Side-chain edits in a nanobody against a Vulcanibacillus modesticaldus tRNA methyltransferase

A phenylalanine projecting from a helix marks the binding site on the target, a tRNA methyltransferase from Vulcanibacillus modesticaldus, possibly represented here by one domain. All structures and binding outcomes below are computational predictions, and none is measured in an assay.

Target sequence: MNSKLNPITRKFVNQRINTITPAELINLANQYHIPLSIEEAVNIIRILRKEKINIANKHQIMRLIKKIEKVVPPKTFKKIINLLKQF

Starting nanobody (VHH): QVQLQESGGGSVQAGGSLKLSCAASGRTFSEYIMGWFRQAPGQDREFVATINGRGDADYADSVKGRFTISRDNAKNTGYLQMNSLKPEDTAVYYCAAPHSALVFAPNPPIYWGQGTQVTVSS

Here is the predicted structure of the unmutated complex.
């Protein structure tokens, strides 16, 4: 679904995604009923830390999503995609 | 819920310093990103700085090197130390915090303070 992130919200989202730790990611994911193992969270964060992320850059986000698919189980990935569609 | 209250604004001469405070209530800052934004007359509200629960900070280019964002998690208070102030820094300064659990929802709520005026005279 299409949603418009205002520039203010984008600053907070970018800060969080560029600084979030594996432990914080596990806690956040549990709030959305997406349980992650420690290994899965570490692998996701390793992907996210290889470049500075701008959530408004759709090409960058699509590429990162494809990399994340390879490090989580298919059922977990489906839940992640369903959550991201709400943006 | 988070309620935010700014304080510390005022009038200073160019080159002066001010320290703004943002007191939060309802929830602790320890897991929240918070930020400072400002709005000058006739302008859109603009980003100044953000800081996360671990102290990682980010700044607008226009204030980098002059402003320092910090937080005291035990007091649930964020700060903006403003040095080498210029007339261009004149604005109403707002602190803001989104609910972190809603960052992946469309247009998550952002909690705003009421603002504190900063006026820098030449």
């Amino acid at each position: 679904m299409n949603s418009k992130l205002n520039p203010i919200t984008r600053k907070f989202v970018n800060q969080r995604i560029n600084t979030i730790t594996p432990a914080e990611l596990i806690n956040l994911a549990n709030q959305y009923h997406i349980p992650l193992s420690i290994e899965e969270a570490v692998n996701i964060i390793r992907i996210l830390r290889k470049e500075k992320i701008n959530i408004a850059n759709k090409h960058q986000i699509m590429r990162l999503i494809k990399k994340i698919e390879k490090v989580v189980p298919p059922k977990t990935f489906k839940k992640i995609i369903n959550l991201l569609k709400q943006f | 819920q988070v309620q935010l209250q700014e304080s510390g604004g005022g009038s200073v001469q160019a080159g002066g310093s001010l320290k703004l405070s943002c007191a939060a209530s309802g929830r602790t800052f320890s897991e929240y990103i918070m930020g400072w934004f400002r709005q000058a007359p006739g302008q859109d509200r603009e980003f100044v700085a953000t800081i996360n629960g671990r102290g990682d900070a980010d700044y607008a280019d226009s204030v980098k090197g002059r402003f320092t964002i910090s937080r005291d998690n035990a007091k649930n208070t964020g700060y903006l130390q403003m040095n080498s102030l210029k007339p261009e820094d004149t604005a109403v300064y707002y602190c803001a915090a989104p609910h972190s659990a809603l960052v992946f929802a469309p247009n998550p709520p952002i909690y705003w303070g009421q603002g504190t005026q900063v006026t820098v005279s030449s």

Numbering is sequential along each chain and follows no antibody scheme. Initially, binder Ile33, Phe37, Thr50, Ala96, Pro98 and Ile110 surround that phenylalanine, target Phe12. CDR2 reaches target Gln15, Thr19 and Glu24, while CDR3 extends toward target Leu28, Tyr32 and Phe87. Each step edits the reference, meaning the best design so far, and is compared with it.

Step 1. Variant p.Ile33Leu + p.Asp58Phe + p.Ser100Ala + p.Phe104Met behaves in the model as a greatly improved binder. In CDR2, Asp58 only grazes target Gln15, whereas Phe58 lies against target Gln15, Asn18, Thr19 and Lys52, and binder Thr50 gains a hydrogen bond to that glutamine. In CDR3, the backbone of Ala100 bonds to target Arg16, and flexible Met104 keeps target Leu28 while trading Phe87 for Val13 and Arg16. Leu33 in CDR1 loses target Arg16. The new packing plausibly helps, although no single edit can be credited. All four enter the reference.

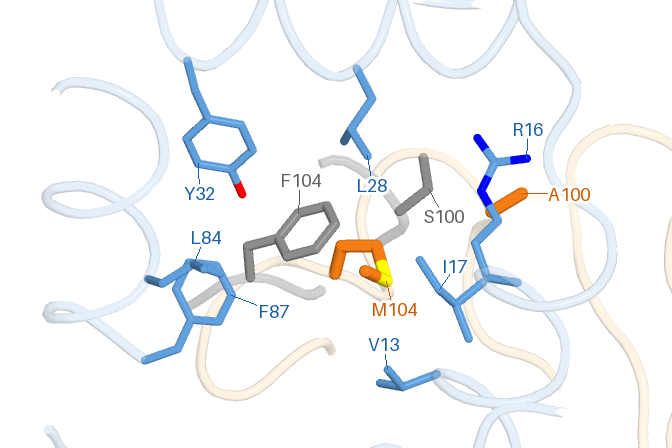
Binder p.Phe104Met + p.Ser100Ala near target Val13, Arg16 and Leu28, with old side chains in gray, new ones in orange and target residues in blue. Only one of the repeated predictions is pictured each time, with dashes for its possible hydrogen bonds; some don't hold up in repeat predictions, and the text doesn't count them.

Step 2. The p.Arg54Tyr + p.Ala96Gly + p.Ala101Asn + p.Val103Tyr variant is predicted to show much weaker binding than the reference. Neutral Tyr54 hydrogen-bonds to target Glu24 but lacks the arginine's salt bridge and its bond to the target Thr19 backbone. Gly96 and Tyr103 both give up packing against target Phe12, and Asn101 finds no stable partner. New contacts from Tyr103 to target Leu28 and Tyr32 apparently do not compensate. The edits are discarded.

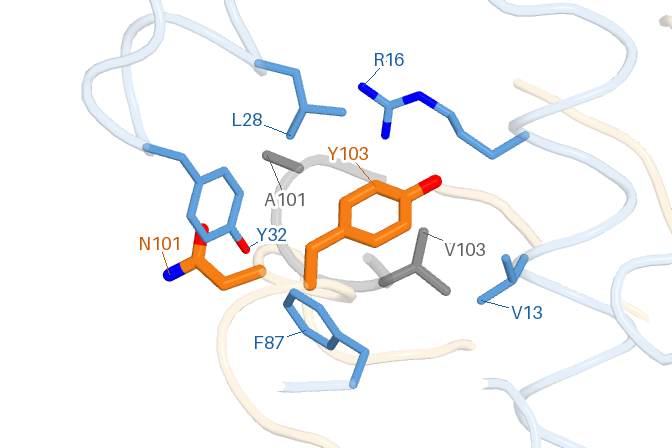
Binder p.Val103Tyr + p.Ala101Asn near target Arg16, Leu28 and Tyr32, with the old binder laid onto the new pose.

Step 3. Of the two, the reference and the p.Gly35Leu + p.Ile51Thr + p.Ala100Ser + p.Ala101Tyr variant, the better predicted binder is the reference, by far. The variant cannot be placed reliably, so its contacts are unknown. Gly35 in CDR1 lies just beside target Phe12, where a leucine may not fit, but the other edits could also contribute. The reference stands.

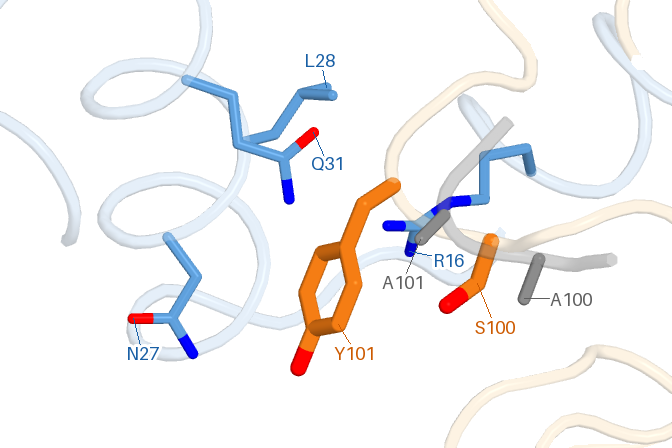
Binder p.Ala101Tyr + p.Ala100Ser near target Arg16, Leu28 and Gln31.

Step 4. For p.Met34Ile + p.Phe58Asp + p.Ala100Ser + p.Ala101Ser, the model expects binding to fall steeply. The short, charged Asp58 retains none of the ring's packing, and the hydrogen bonds from binder positions 50 and 100 disappear. Positions 34 and 101 remain marginal to the interface. Reversing these gains of step 1 is the likely cost, and nothing is carried forward.

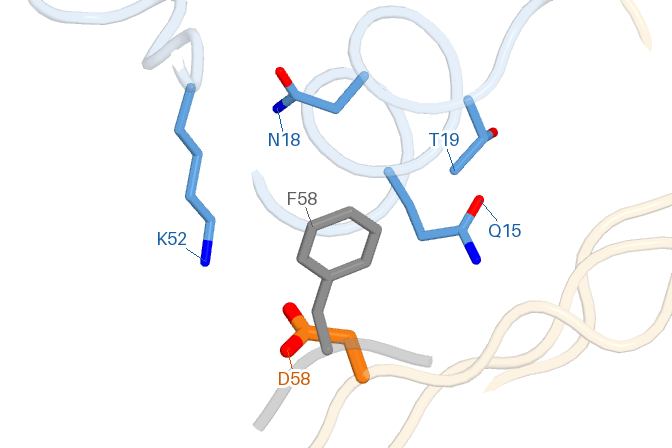
Binder p.Phe58Asp near target Gln15, Asn18, Thr19 and Lys52.

Step 5. In the event of p.Leu33Ile + p.Ala101Ser + p.Met104Phe + p.Ile110Val, affinity for the target is expected to decrease sharply. Phe104 regains target Phe87 but leaves Arg16, which also loses its bond to binder Ala100, although Ile33 now touches it. The shorter Val110 no longer reaches target Thr9, and Ser101 makes no lasting contact. A rigid ring at 104 may seat CDR3 less well than methionine does. The reference is retained.

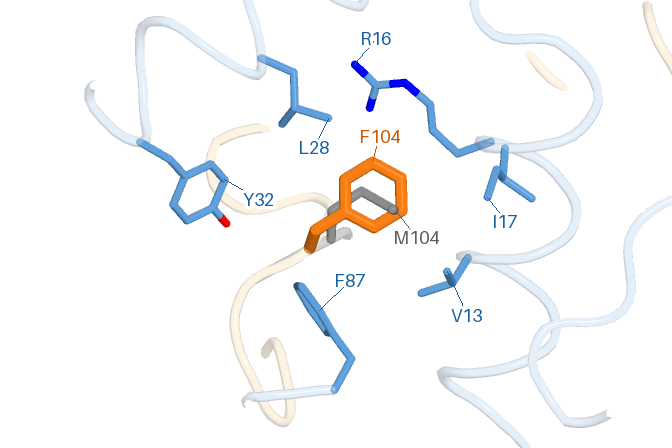
Binder p.Met104Phe near target Val13, Arg16, Leu28 and Phe87.

Step 6. Variant p.Arg54Lys + p.Asp56His + p.Ala96Lys + p.Val103Ile behaves in the model as a severely compromised binder. No dependable pose emerges. Lys96 puts a long, charged chain where alanine meets target Phe12, a plausible clash. The other edits alter residues that hold target Glu24, Gln15 and Arg16, so the cause remains open. All are dropped.

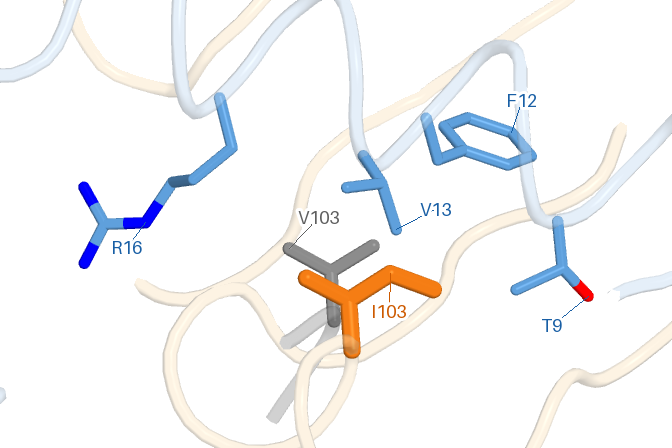
Binder p.Val103Ile near target Phe12, Val13 and Arg16.

Step 7. The p.Thr50Glu + p.Phe58Lys + p.Pro106Ser + p.Pro108Phe variant is expected to bind far more weakly than the reference. Its position on the target is unresolved. Glu50 would bring a charge against target Phe12, and Lys58 could repel target Lys52. CDR3 also loses the stiffening prolines that rest on target Phe87 and Thr9. The reference is unchanged.

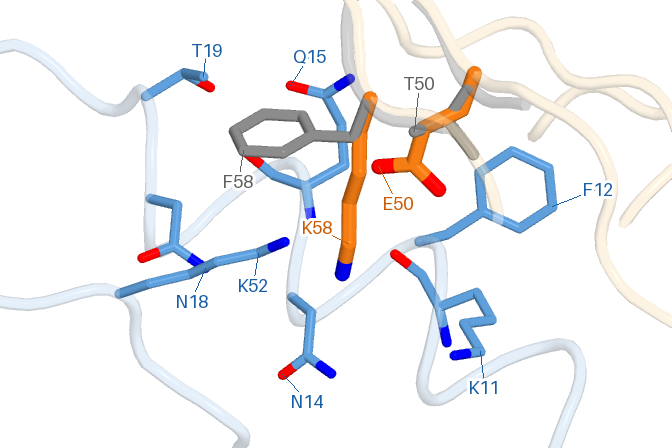
Binder p.Phe58Lys + p.Thr50Glu near target Phe12, Gln15 and Lys52, with the variant laid onto the earlier pose.

Step 8. Between the reference and p.Leu33Ile + p.Phe58Asp + p.Met104Phe + p.Ala105Gly, the prediction strongly favors the reference. Asp58 only skims target Gln15 and Lys52, and the hydrogen bond from binder Thr50 is lost again. Phe104 shifts from target Val13, Arg16 and Leu28 to Tyr32, perhaps because Gly105 loosens the loop. Binder Ala100 remains but evidently cannot offset these changes. None is kept.

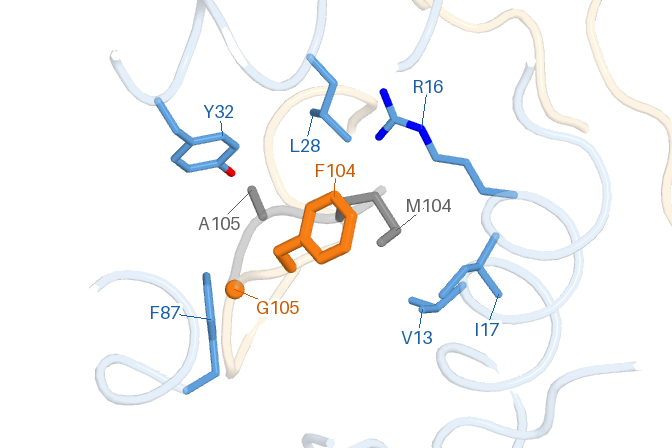
Binder p.Met104Phe + p.Ala105Gly near target Arg16, Leu28 and Tyr32.

Step 9. For p.Ala105Ser + p.Pro109Lys, the model expects binding to rise. Ser105, like the alanine, only brushes target Tyr32 and Phe87, and position 109 has no persistent target contact before or after. The backbone of neighboring Met104, however, gains a hydrogen bond to target Tyr32, suggesting an indirect effect on CDR3 shape. Both edits join the reference.

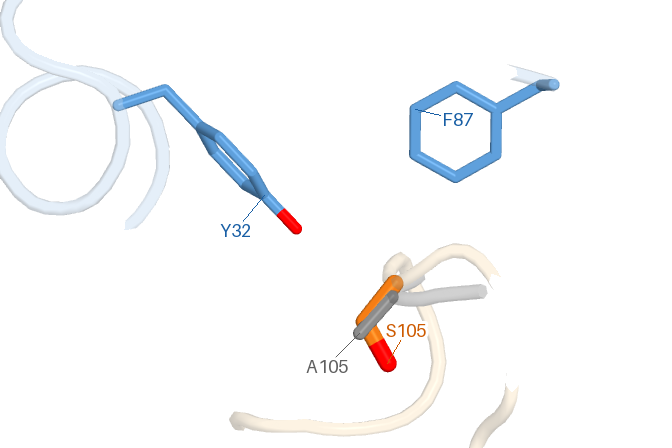
Binder p.Ala105Ser near target Tyr32 and Phe87.

Step 10. With p.Phe58Ile + p.Pro106Ile, predicted affinity decreases greatly. Ile106 preserves the contact with target Phe87, but Ile58 keeps only target Gln15 and releases Asn18, Thr19 and Lys52. Framework Arg45 also leaves target Ile8. Hydrophobicity alone seems insufficient at 58, where a broad ring covers more surface, though losing the proline may matter too. The pair is rejected.

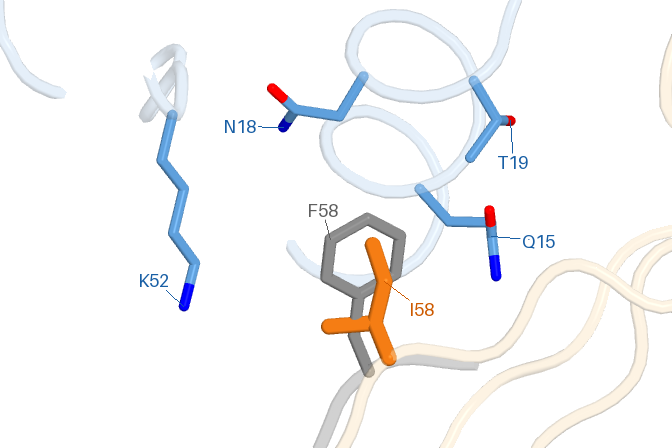
Binder p.Phe58Ile near target Gln15, Asn18, Thr19 and Lys52.

Step 11. Variant p.Ile51Tyr + p.Met104Tyr behaves in the model as a much poorer binder. No convincing complex is obtained. Tyr104 may be too rigid for the space between target Val13, Arg16 and Leu28, consistent with the phenylalanine variants. Ile51 hardly meets the target, but a ring there could disturb the base of CDR2. Neither edit is adopted.

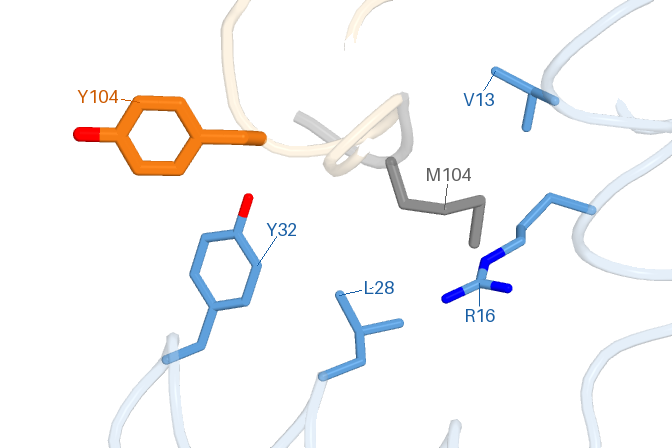
Binder p.Met104Tyr near target Val13, Arg16, Leu28 and Tyr32, with the variant laid onto the earlier pose.

Step 12. The p.Gly35Tyr + p.Ala101Gln variant is predicted to show far weaker binding than the reference. Its pose is uncertain. As in step 3, bulk at binder position 35 may crowd target Phe12, although position 101, at the fringe of target Arg16 and Gln31, again changes with it. The reference stays.

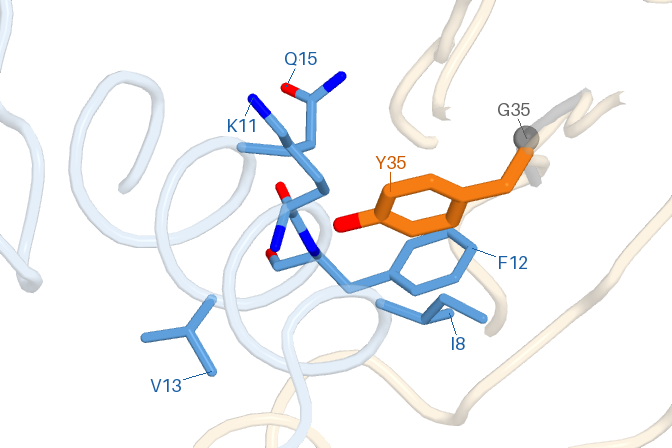
Binder p.Gly35Tyr near target Ile8, Phe12 and Gln15, with the variant laid onto the earlier pose.

Step 13. Of the two, the reference and the p.Leu33Ile + p.Met34Ile variant, the better predicted binder is the variant. Ile33 meets target Phe12 and Gln15 just as leucine does, and position 34 remains peripheral, so the contacts do not explain the gain. Both edits appear separately in earlier losing combinations, which shows how little a grouped result says about each member. Both are carried forward.

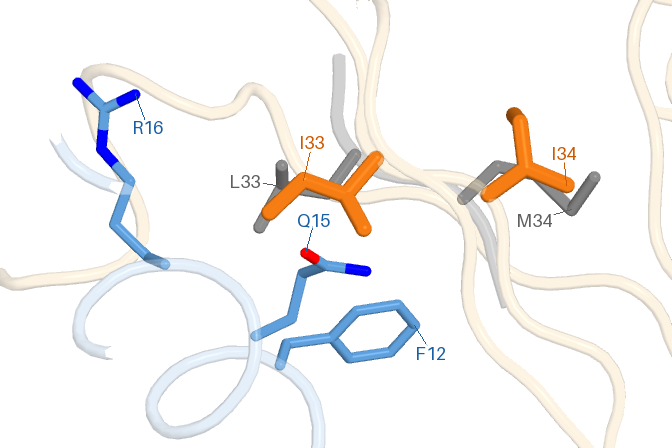
Binder p.Leu33Ile + p.Met34Ile near target Phe12, Gln15 and Arg16.

Step 14. For p.Gly35Ala + p.Ile51Val + p.Ala101Ile + p.Pro106Arg, the model expects binding to fall markedly. The variant has no reliable placement. Arg106 substitutes a flexible, charged residue for the proline against target Phe87. Even a methyl group at binder position 35 may be excessive, but this is not tested alone. The edits are set aside.

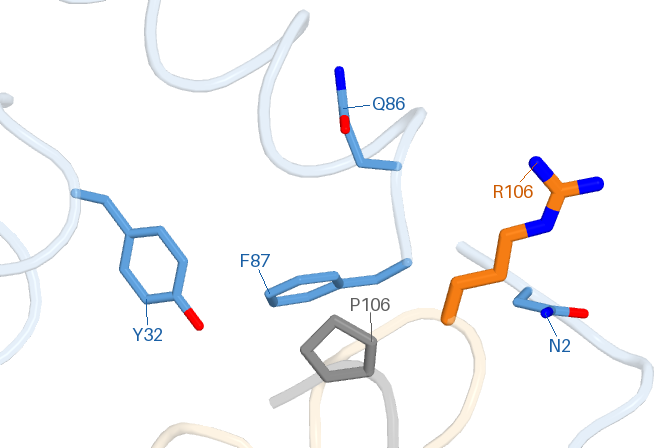
Binder p.Pro106Arg near target Tyr32, Gln86 and Phe87.

Step 15. In the event of p.Asp56Ala + p.Ala96Tyr, affinity is expected to drop substantially. The model finds no trustworthy arrangement. Asp56 bonds to target Gln15 through its backbone, which alanine could in principle preserve, so crowding of target Phe12 by Tyr96 is the more obvious suspect. The reference is kept.

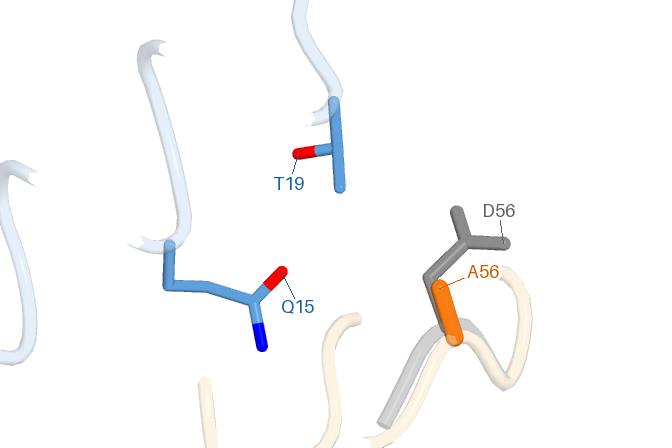
Binder p.Asp56Ala near target Gln15 and Thr19, with the variant laid onto the earlier pose.

Step 16. Variant p.Ile33Leu + p.Asp56Glu + p.Val103Pro + p.Pro106Tyr behaves in the model as a badly compromised binder. Leu33 and Glu56 keep their predecessors' contacts. Pro103, however, withdraws from target Phe12 and Arg16, and Tyr106 moves from target Phe87 to Tyr32 and Gln86. Binder Ala100 and Met104 also release that arginine, and Thr50 loses its hydrogen bond. Relocating a proline probably reshapes CDR3, and the variant is discarded.

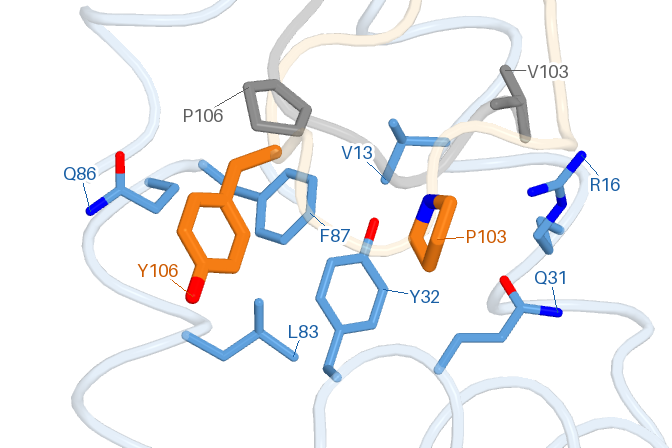
Binder p.Pro106Tyr + p.Val103Pro near target Arg16, Tyr32, Gln86 and Phe87.

The best design is the reference from step 13, which has a confidently modelled interface and is predicted to bind far better than the start. Its net edits are p.Met34Ile + p.Asp58Phe + p.Ser100Ala + p.Phe104Met + p.Ala105Ser + p.Pro109Lys.

Final nanobody: QVQLQESGGGSVQAGGSLKLSCAASGRTFSEYIIGWFRQAPGQDREFVATINGRGDAFYADSVKGRFTISRDNAKNTGYLQMNSLKPEDTAVYYCAAPHAALVMSPNPKIYWGQGTQVTVSS

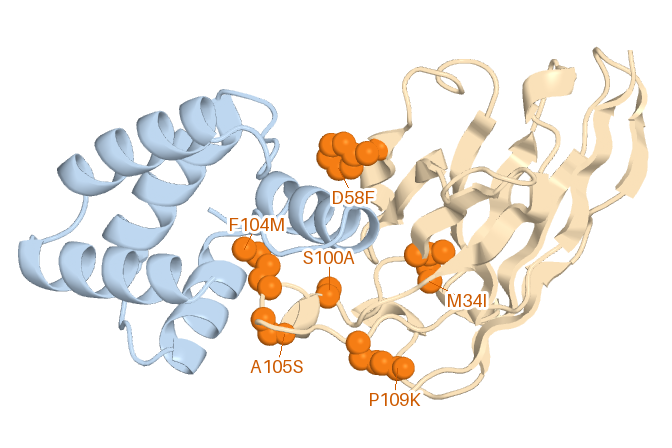
The final complex, with the target in pale blue, the binder in pale orange and side chains that differ from the start as orange spheres.

The predictions favor a close, largely nonpolar enclosure for target Phe12, formed by binder Ile33, Phe37, Thr50, Ala96, Pro98, Val103 and Ile110, with glycine left at 35. In CDR2, they favor an aromatic ring at 58 across target Gln15, Thr19 and Lys52. Alongside it, binder Thr50, Asn52 and Asp56 supply hydrogen bonds to target Gln15 and Thr19, and Arg54 pairs with target Glu24.

In CDR3, they favor flexible, hydrophobic Met104 against target Arg16, Ile17 and Leu28, with backbone hydrogen bonds from positions 100 and 104 to target Arg16 and Tyr32. Prolines at 106 and 108 rest on target Phe87 and Thr9. The changes to avoid appear to be bulk or charge beside target Phe12, rings at 104, nonaromatic residues at 58, and replacement of Ile51, Ala101, Val103 or Pro106. Since every step combines edits, each of these preferences remains an inference.